# Mutational analysis of an antibody Fv modelled against an MqsA family antitoxin

The target is a bacterial MqsA family antitoxin from a type II toxin-antitoxin system, possibly a single domain of the full protein. Its modelled site combines a loop near the N terminus, rich in nonpolar residues, with a short strand bearing acidic and aromatic side chains.

Target sequence: MSDTSQICPICGGKKTKGKTTLSADLGSGVVVVREVEATICSQCGEEWIDDATARKLEDIVNDARVRQLQVEVAAMK

Starting Fv: VH: EVQLVESGGGLVQPGGSLRLSCATSGFTFEDYIMSWVRQPPGKALEWLGFIASKANGGTTEYSASVKGRFSISRDNSQSILYLQMNTLRAEDSATYYCARIDSELGALDYWGQGTSVTVSS VL: DIVMTQSPSSLAVSAGEKVTMSCKSSQSLYLSSYKQNALAWYQQKPGQSPKLLIYWASNRYSGVPDRFTGSGSGTDFTLTINGVQAEDLAVYYCKQSSDGYTFGGGTKLELK

The two are predicted to dock like this:
């Protein structure tokens, strides 16, 4: 199937599926999560992450916080 | 001054088709994202879709309620926005507005006066 | 899809009073690249087209009186009219622009 794009409702640019790297500050440390699935506007750069992906991110961040990690680099699975 | 004027509304039977026009003036039409919004009598506003600027390829996006039945197009040389409505149903009866999206505001900054569509068997 | 819920559906106040109405979204409307919430308010007077009132949750559109104040963030937004006037009789709609557009159901303002 060819690319299916949506229009960014703010700038009118093309929205495409991609992956991004996100970080969260734990206070005592930081967690960096790579390969997060997102929809990204090629023009303004805004990123949209669906609810299922956001929940997985919360789990990763919460696990790092409970373990009191100073630095953690994880990959989204 | 920015002006948006809808036309082409009227009475149509279920299953029929109708094309609405929105004549625009007072701005560089091809540079703007344009949108159609409808309002059934006594009910809330409902977004129908939008069409990107010429620079962004004039691509379209539709609400689920009309996708597959309605088509938005634009004539940048005449500064006219169109809504083609096919397979019309009674629930499509509404006042139809065209509106301009201002990217810096993230909002619909100018609206037309609307044109009435009644789908009646 | 993002669901927009407005409350109350209608209200009546006396001229000069303060009015507050609520708009809630099913998902956060915050856009990190813009550092803004993708929420607008529209006013529709009887027999007229809607007019833009507030954009980016709290910014007044050109010509909008300062008695209109938008506030809130994330999922909870408020429109306040401080000192309601007769010309404010209208239905007020919120609209999200984060994922397509969705209008709320509207709040009808009546004057006693």
């Amino acid at each position: 199937m060819s690319d299916t794009s949506q229009i960014c409702p703010i700038c009118g640019g093309k929205k495409t599926k991609g992956k991004t790297t996100l970080s969260a500050d734990l206070g005592s440390g930081v967690v960096v999560v790579r390969e997060v699935e997102a929809t990204i506007c090629s023009q303004c750069g805004e990123e949209w992450i669906d609810d299922a992906t956001a929940r997985k991110l919360e789990d990763i961040v919460n696990d790092a916080r409970v373990r009191q990690l100073q630095v953690e680099v994880a990959a989204m699975k | 001054e920015v002006q948006l004027v809808e036309s082409g509304g009227g009475l149509v039977q279920p299953g029929g088709s109708l094309r609405l026009s929105c004549a625009t003036s007072g701005f560089t039409f091809e540079d703007y994202i344009m949108s159609w919004v409808r309002q059934p009598p006594g009910k809330a506003l409902e977004w129908l879709g939008f069409i990107a600027s010429k620079a962004n390829g004039g691509t379209t996006e539709y609400s689920a309620s009309v996708k597959g039945r309605f088509s938005i197009s634009r004539d940048n040389s005449q500064s006219i926005l169109y809504l083609q409505m096919n397979t019309l149903r009674a629930e499509d009866s509404a006042t139809y507005y065209c509106a301009r999206i201002d990217s810096e505001l993230g909002a619909l900054d100018y609206w037309g006066q609307g044109t009435s569509v009644t789908v009646s068997s | 899809d993002i669901v927009m819920t407005q409350s109350p559906s209608s209200l009546a106040v006396s001229a000069g009073e303060k009015v507050t109405m609520s708009c809630k979204s099913s998902q956060s409307l915050y856009l990190s690249s813009y550092k803004q919430n993708a929420l607008a308010w529209y006013q529709q007077k009887p027999g007229q087209s809607p007019k833009l009132l507030i954009y980016w949750a709290s910014n007044r559109y050109s010509g909008v009186p300062d008695r209109f104040t938008g506030s809130g963030s994330g999922t909870d937004f408020t429109l306040t009219i401080n000192g309601v006037q007769a010309e404010d009789l209208a239905v007020y709609y919120c609209k999200q622009s984060s994922d397509g557009y969705t209008f709320g159901g509207g709040t009808k303002l009546e004057l006693k």

No laboratory measurement is involved: structures and effects alike are computed predictions. Binder residues carry the prefix H: (heavy chain) or L: (light chain), and target residues have none. Numbering is sequential along each chain and follows no antibody scheme. Each variant is built on, and compared with, the best design so far, called the template.

In the starting complex, H:F50, H:T59 and H:E61 surround I7, while H:F50 and L:Y101 meet P9. L:L31, L:Y34 and L:W56 gather around I10, and H:I33 and H:N56 lie against G12. Along the strand, L:S32 and L:S33 hydrogen-bond to E46, and L:S98 to W48.

## H:A52→E/L:S32→G

When H:A52→E/L:S32→G is applied, contact with the target is predicted to weaken greatly. In the template, H:A52 of CDR-H2 grazes I7 and G12, and L:S32 of CDR-L1 bonds to E46 through its backbone. The variant cannot be placed reliably on the target. Glutamate may bring charge into a tight, nonpolar space, or glycine may loosen its loop.

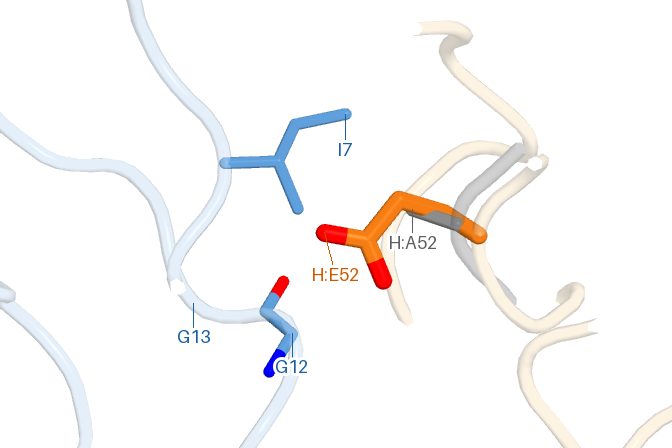
H:A52→E near I7, G12 and G13, with the old side chain in gray, the new one in orange and target residues in blue. In every panel, a dashed line is a polar contact in that particular model; a bond that most other predictions lack is treated as absent in the text.

## L:L31→V/L:S97→I

The predicted affinity conferred by L:L31→V/L:S97→I trails that of the template by a wide margin. L:L31 of CDR-L1 spans I10 and E46, whereas L:S97 of CDR-L3 only brushes P9 and I10. The variant's binding geometry is uncertain. Valine might fall short of leucine's contacts, and isoleucine might crowd the target loop.

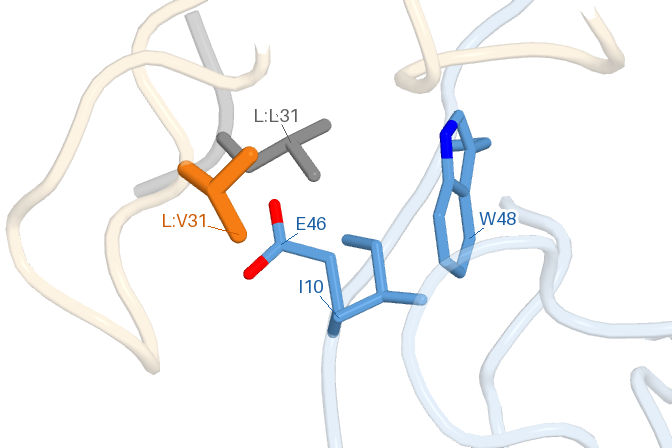
L:L31→V with target I10, E46 and W48.

## L:L31→Y

The modelled interaction made by the L:L31→Y variant loses strength against the template. Leucine's contacts with I10 and E46 give way to a poorly defined complex. Here the loss belongs to one mutation, suggesting that a large, flat ring fits this space less well than a branched aliphatic chain.

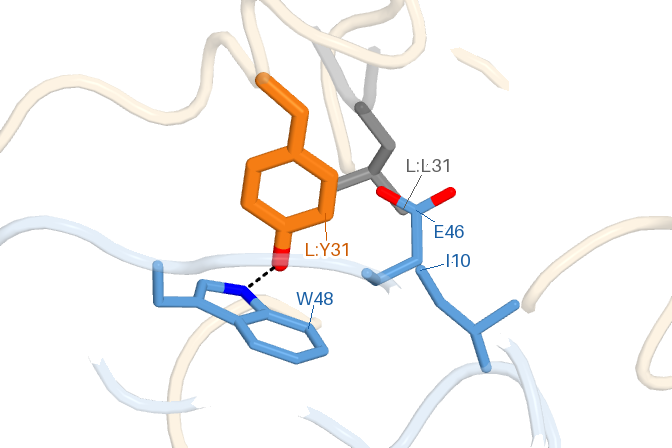
L:L31→Y with target I10, E46 and W48.

## H:T59→G/H:S103→A

Carrying H:T59→G/H:S103→A, the modelled complex appears about as stable as the template. Glycine gives up most of the contact between H:T59 of CDR-H2 and I7. In CDR-H3, alanine stays at the fringe of I10 and C11, like the serine it replaces. H:N56 gains a hydrogen bond to the G12 backbone, which may offset the lost packing. Neither mutation is kept.

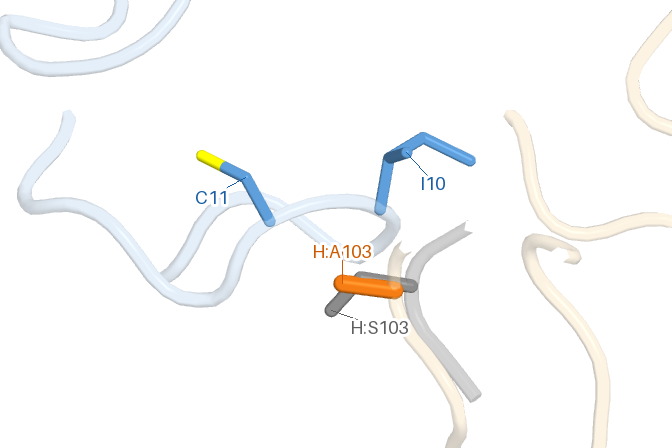
H:S103→A beside target I10 and C11.

## H:E104→P/L:S33→A

The prediction for H:E104→P/L:S33→A is essentially unaltered binding. Neither residue at H:104, in CDR-H3, engages the target consistently. L:A33 loses the serine's side-chain hydrogen bond to E46 but retains the backbone bond and packing, so the hydroxyl seems dispensable. Elsewhere, H:N56 no longer rests against G12. The template stands.

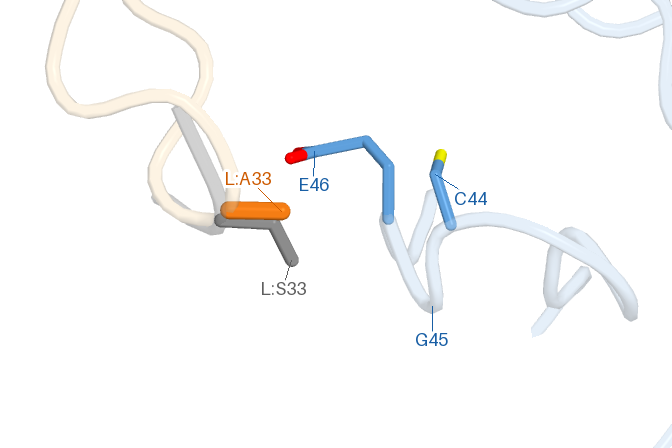
L:S33→A beside target C44, G45 and E46.

## H:S103→N/L:S33→L

With H:S103→N/L:S33→L applied, contact with the target is expected to weaken. The mutations enlarge a serine bordering I10 and C11 and another that bonds to E46. Asparagine could crowd the loop, or leucine could sit poorly beside an acidic residue, but no dependable arrangement emerges to distinguish these explanations.

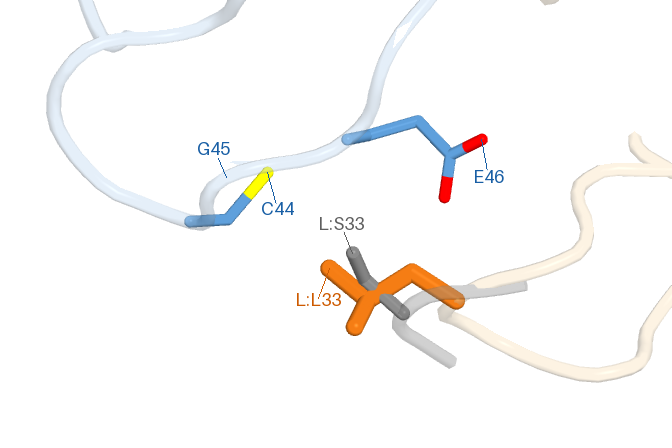
L:S33→L beside target C44, G45 and E46.

## H:A52→V/H:S103→P

The computed affinity conferred by H:A52→V/H:S103→P roughly equals that of the template. Valine settles against I7 and G12, which alanine scarcely reaches, while proline remains peripheral to I10 and C11. H:N56 gains a bond to the G12 backbone, but H:T59 loses its packing with I7. The variant seems to trade one contact for another and is not retained.

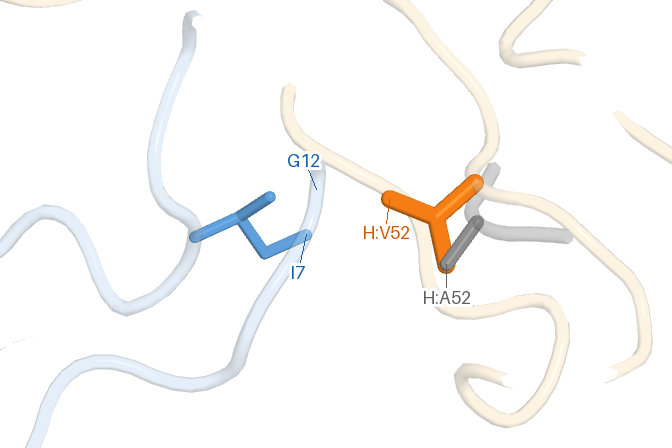
H:A52→V with target I7 and G12.

## L:S33→R/L:G100→T

The interaction made by the L:S33→R/L:G100→T variant is predicted to gain strength over the template. Arginine gives up the serine's side-chain bond to E46 but keeps the backbone bond and packing. It also lies against G45 and hydrogen-bonds to that residue's backbone. In CDR-L3, threonine only skims P9, as glycine does. Wider coverage of the strand may help, as may a stiffer CDR-L3, and the pair does not separate these effects. Both mutations enter the template.

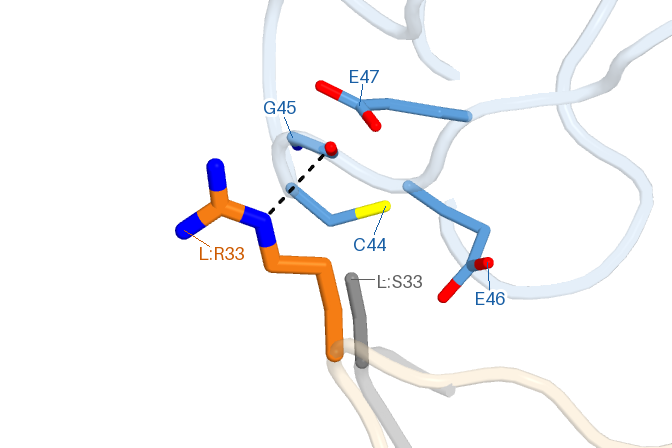
L:S33→R along target C44, G45, E46 and E47.

## H:I101→F

Carrying H:I101→F, the predicted complex appears more stable than the template. Isoleucine at this CDR-H3 position makes no lasting contact, whereas phenylalanine reaches both P9 and I10. The larger ring probably fills a gap over these nonpolar side chains and shields them from water. The mutation is carried forward.

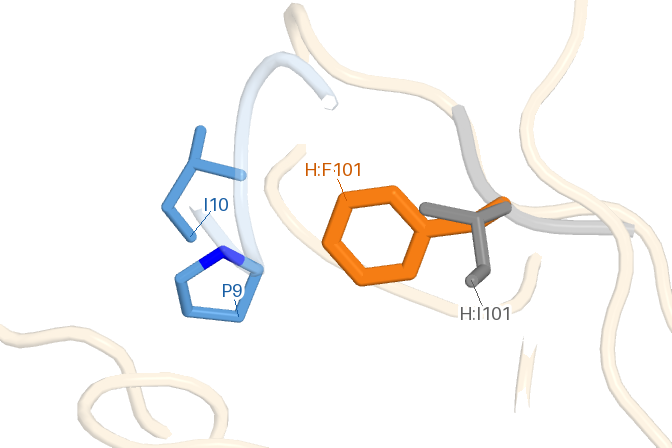
H:I101→F with target P9 and I10.

## H:I33→R/H:G106→R

For H:I33→R/H:G106→R, the prediction is severely impaired binding. H:I33 of CDR-H1 covers C11 and G12 in the template, and H:G106 of CDR-H3 lies just within reach of I10. The variant has no trustworthy placement. Two long, charged side chains are plausibly hard to accommodate against this uncharged loop, although either could dominate the loss.

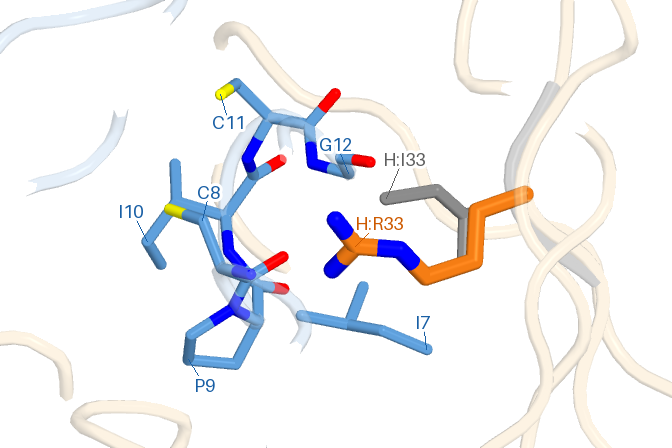
H:I33→R, with the variant laid onto the earlier design's pose, beside target I7 through G12.

## H:F50→M/H:N56→D

When H:F50→M/H:N56→D is applied, binding is expected to persist nearly unchanged. Both positions lie in CDR-H2. Methionine preserves the phenylalanine's nonpolar contacts with I7 and P9. Aspartate stays against G12 but loses the asparagine's bond to its backbone, which suggests that this bond contributes little. The pair is not kept.

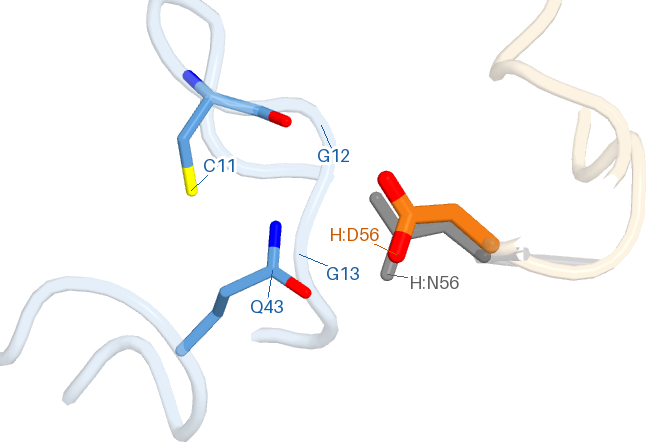
H:N56→D near target C11, G12, G13 and Q43.

## H:N56→K/L:Y101→D

The affinity predicted for H:N56→K/L:Y101→D trails that of the template. Lysine bonds to the backbone of C11 instead of G12 and contacts both G12 and Q43, while H:A52 gains contact with G12. In CDR-L3, tyrosine lies against P9 and bonds to its backbone, but aspartate hardly reaches it. The lost hold on P9 is a likely cause, though neither mutation is tested alone.

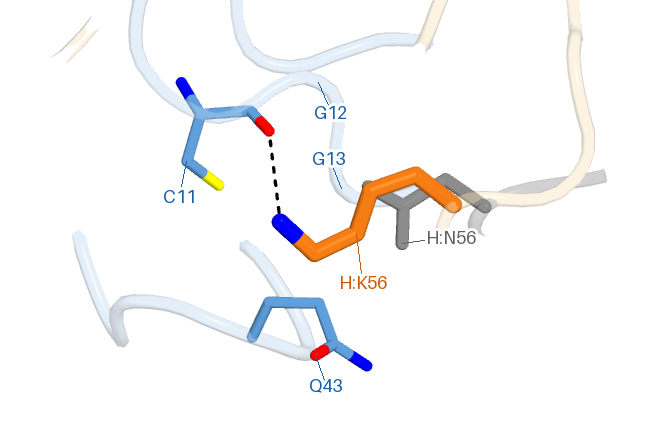
H:N56→K near target C11, G12, G13 and Q43.

## L:S98→K/L:D99→Y

The computed interaction of the L:S98→K/L:D99→Y variant gains strength over the template. In CDR-L3, lysine keeps the serine's backbone bond to W48 and adds packing against it. Tyrosine replaces the aspartate's marginal contacts at S5, P9 and K15 with firmer ones at D3 and W48, while H:F101 loses its packing with P9. Burial of the tryptophan and removal of a negative charge near D3 may both contribute. Both mutations join the template.

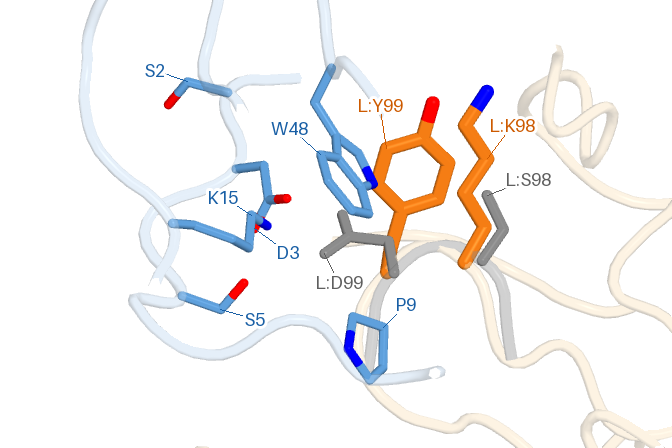
L:S98→K/L:D99→Y with target S2, D3, S5, P9, K15 and W48.

## L:A38→Y

Carrying L:A38→Y, the modelled complex appears less stable than the template. Alanine at this CDR-L1 position grazes I10, whereas tyrosine presses against I10 and E46 and hydrogen-bonds to E46. Its neighbours also gain contacts: L:L31 with W48, L:R33 with E47, and L:Y34 with the C44 backbone. However, L:L31 leaves I10, and the framework residue H:E61 loses its bonds to the Q6 and I7 backbone. The bulky ring may shift the target, costing more in existing contacts than it adds.

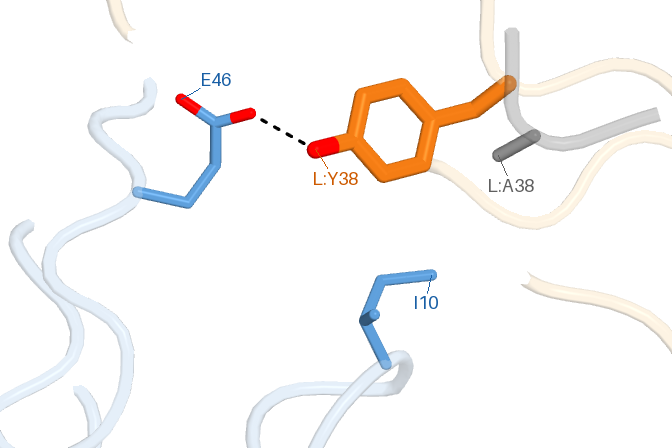
L:A38→Y with target I10 and E46.

## L:R33→A

Modelling of L:R33→A indicates largely unaltered binding. Alanine loses the contact with G45 but retains the packing and backbone bond at E46. The arginine side chain therefore seems unnecessary in this template, which cautions against crediting it alone for the earlier gain with L:G100→T. The template keeps L:R33.

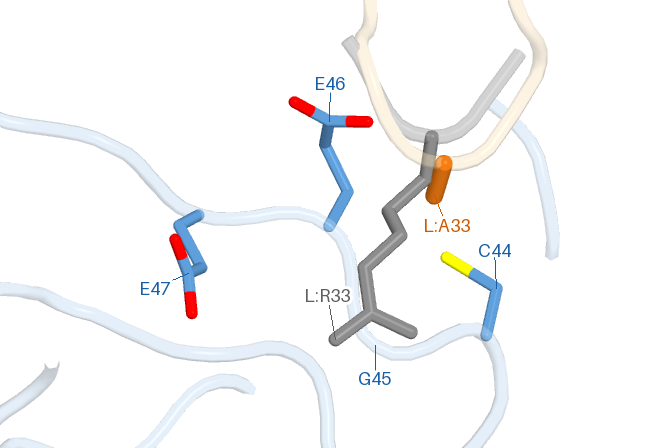
L:R33→A along target C44, G45, E46 and E47.

## L:Y34→R/L:S97→Q

With L:Y34→R/L:S97→Q applied, contact with the target is predicted to stay about as strong. In CDR-L1, arginine preserves the tyrosine's contacts with I10 and C44 and adds a backbone hydrogen bond and a salt bridge to E46. Glutamine meets I10 more closely than serine does, and L:R33 reaches E47, but H:E61 loses its bond to the I7 backbone. That loss, and the cost of stripping water from polar groups, may cancel the gains. Neither mutation is retained.

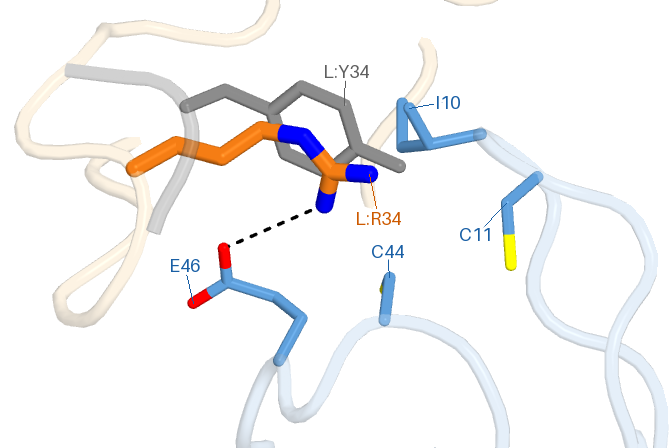
L:Y34→R with target I10, C11, C44 and E46.

## L:Q27→A/L:L31→I

The expected affinity conferred by L:Q27→A/L:L31→I falls below that of the template. Both CDR-L1 positions lose a contact: alanine lacks the glutamine's reach to M1, and isoleucine keeps E46 but releases I10. A need for leucine's particular shape would fit the other variants at L:31, although the loss at M1 may also matter.

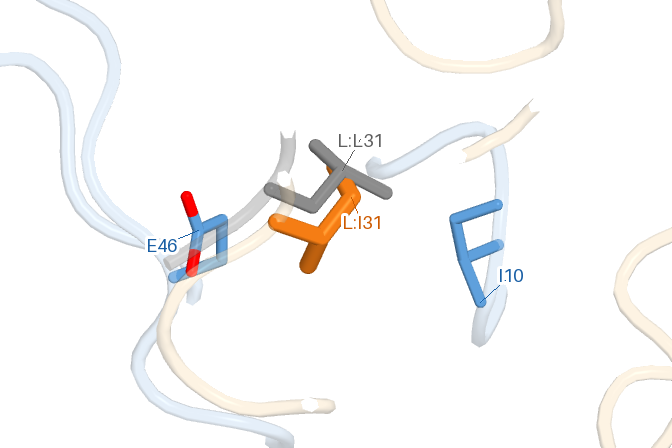
L:L31→I with target I10 and E46.

## H:F50→M

The modelled interaction made by the H:F50→M variant keeps about the strength of the template. Methionine again covers I7 and P9 as phenylalanine does, suggesting that nonpolar bulk matters here more than aromaticity. H:N56 regains its bond to the G12 backbone and H:F101 its contact with P9, without a clear net benefit. The template is unchanged.

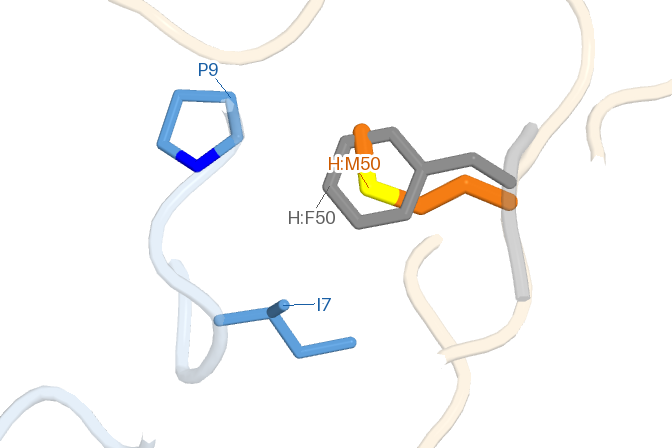
H:F50→M with target I7 and P9.

## Final design: H:I101→F/L:S33→R/L:S98→K/L:D99→Y/L:G100→T

The best design is predicted to bind far better than the starting Fv, although its interface is modelled with only moderate confidence.

Final Fv: VH: EVQLVESGGGLVQPGGSLRLSCATSGFTFEDYIMSWVRQPPGKALEWLGFIASKANGGTTEYSASVKGRFSISRDNSQSILYLQMNTLRAEDSATYYCARFDSELGALDYWGQGTSVTVSS VL: DIVMTQSPSSLAVSAGEKVTMSCKSSQSLYLSRYKQNALAWYQQKPGQSPKLLIYWASNRYSGVPDRFTGSGSGTDFTLTINGVQAEDLAVYYCKQSKYTYTFGGGTKLELK

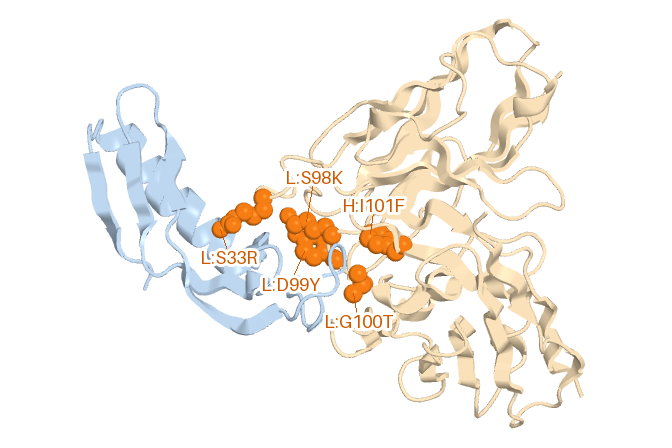
The whole final complex, with the target in pale blue, the binder in pale orange and side chains that differ from the start as orange spheres.

## What the predictions favor

The predictions favor close nonpolar coverage of the target loop from I7 to G12. I10 is enclosed by L:L31, L:Y34, L:W56 and H:F101. Phenylalanine at H:101 improves predicted binding on its own, and every variant replacing L:L31 fares worse. H:50 accepts phenylalanine or methionine over I7 and P9. L:Y101 at P9, H:I33 at C11 and G12, and the bonds from H:E61 to the target backbone appear worth preserving, though none is tested in isolation.

Along the strand, the favored design uses backbone hydrogen bonds from L:32 and L:33 to E46 and from L:98 to W48, with lysine and tyrosine together covering W48 from L:98 and L:99. Arginine at L:33 and threonine at L:100 help as a pair, yet alanine later serves about as well at L:33.

The predictions disfavor tyrosine at L:31 or L:38. Paired mutations also warn against new charges close to the nonpolar loop, at H:33, H:52, H:106 or L:101. Extra contacts, even a salt bridge to E46, do not ensure stronger predicted binding, so additions are most promising where they cover nonpolar target side chains while preserving the hold on I7 and I10.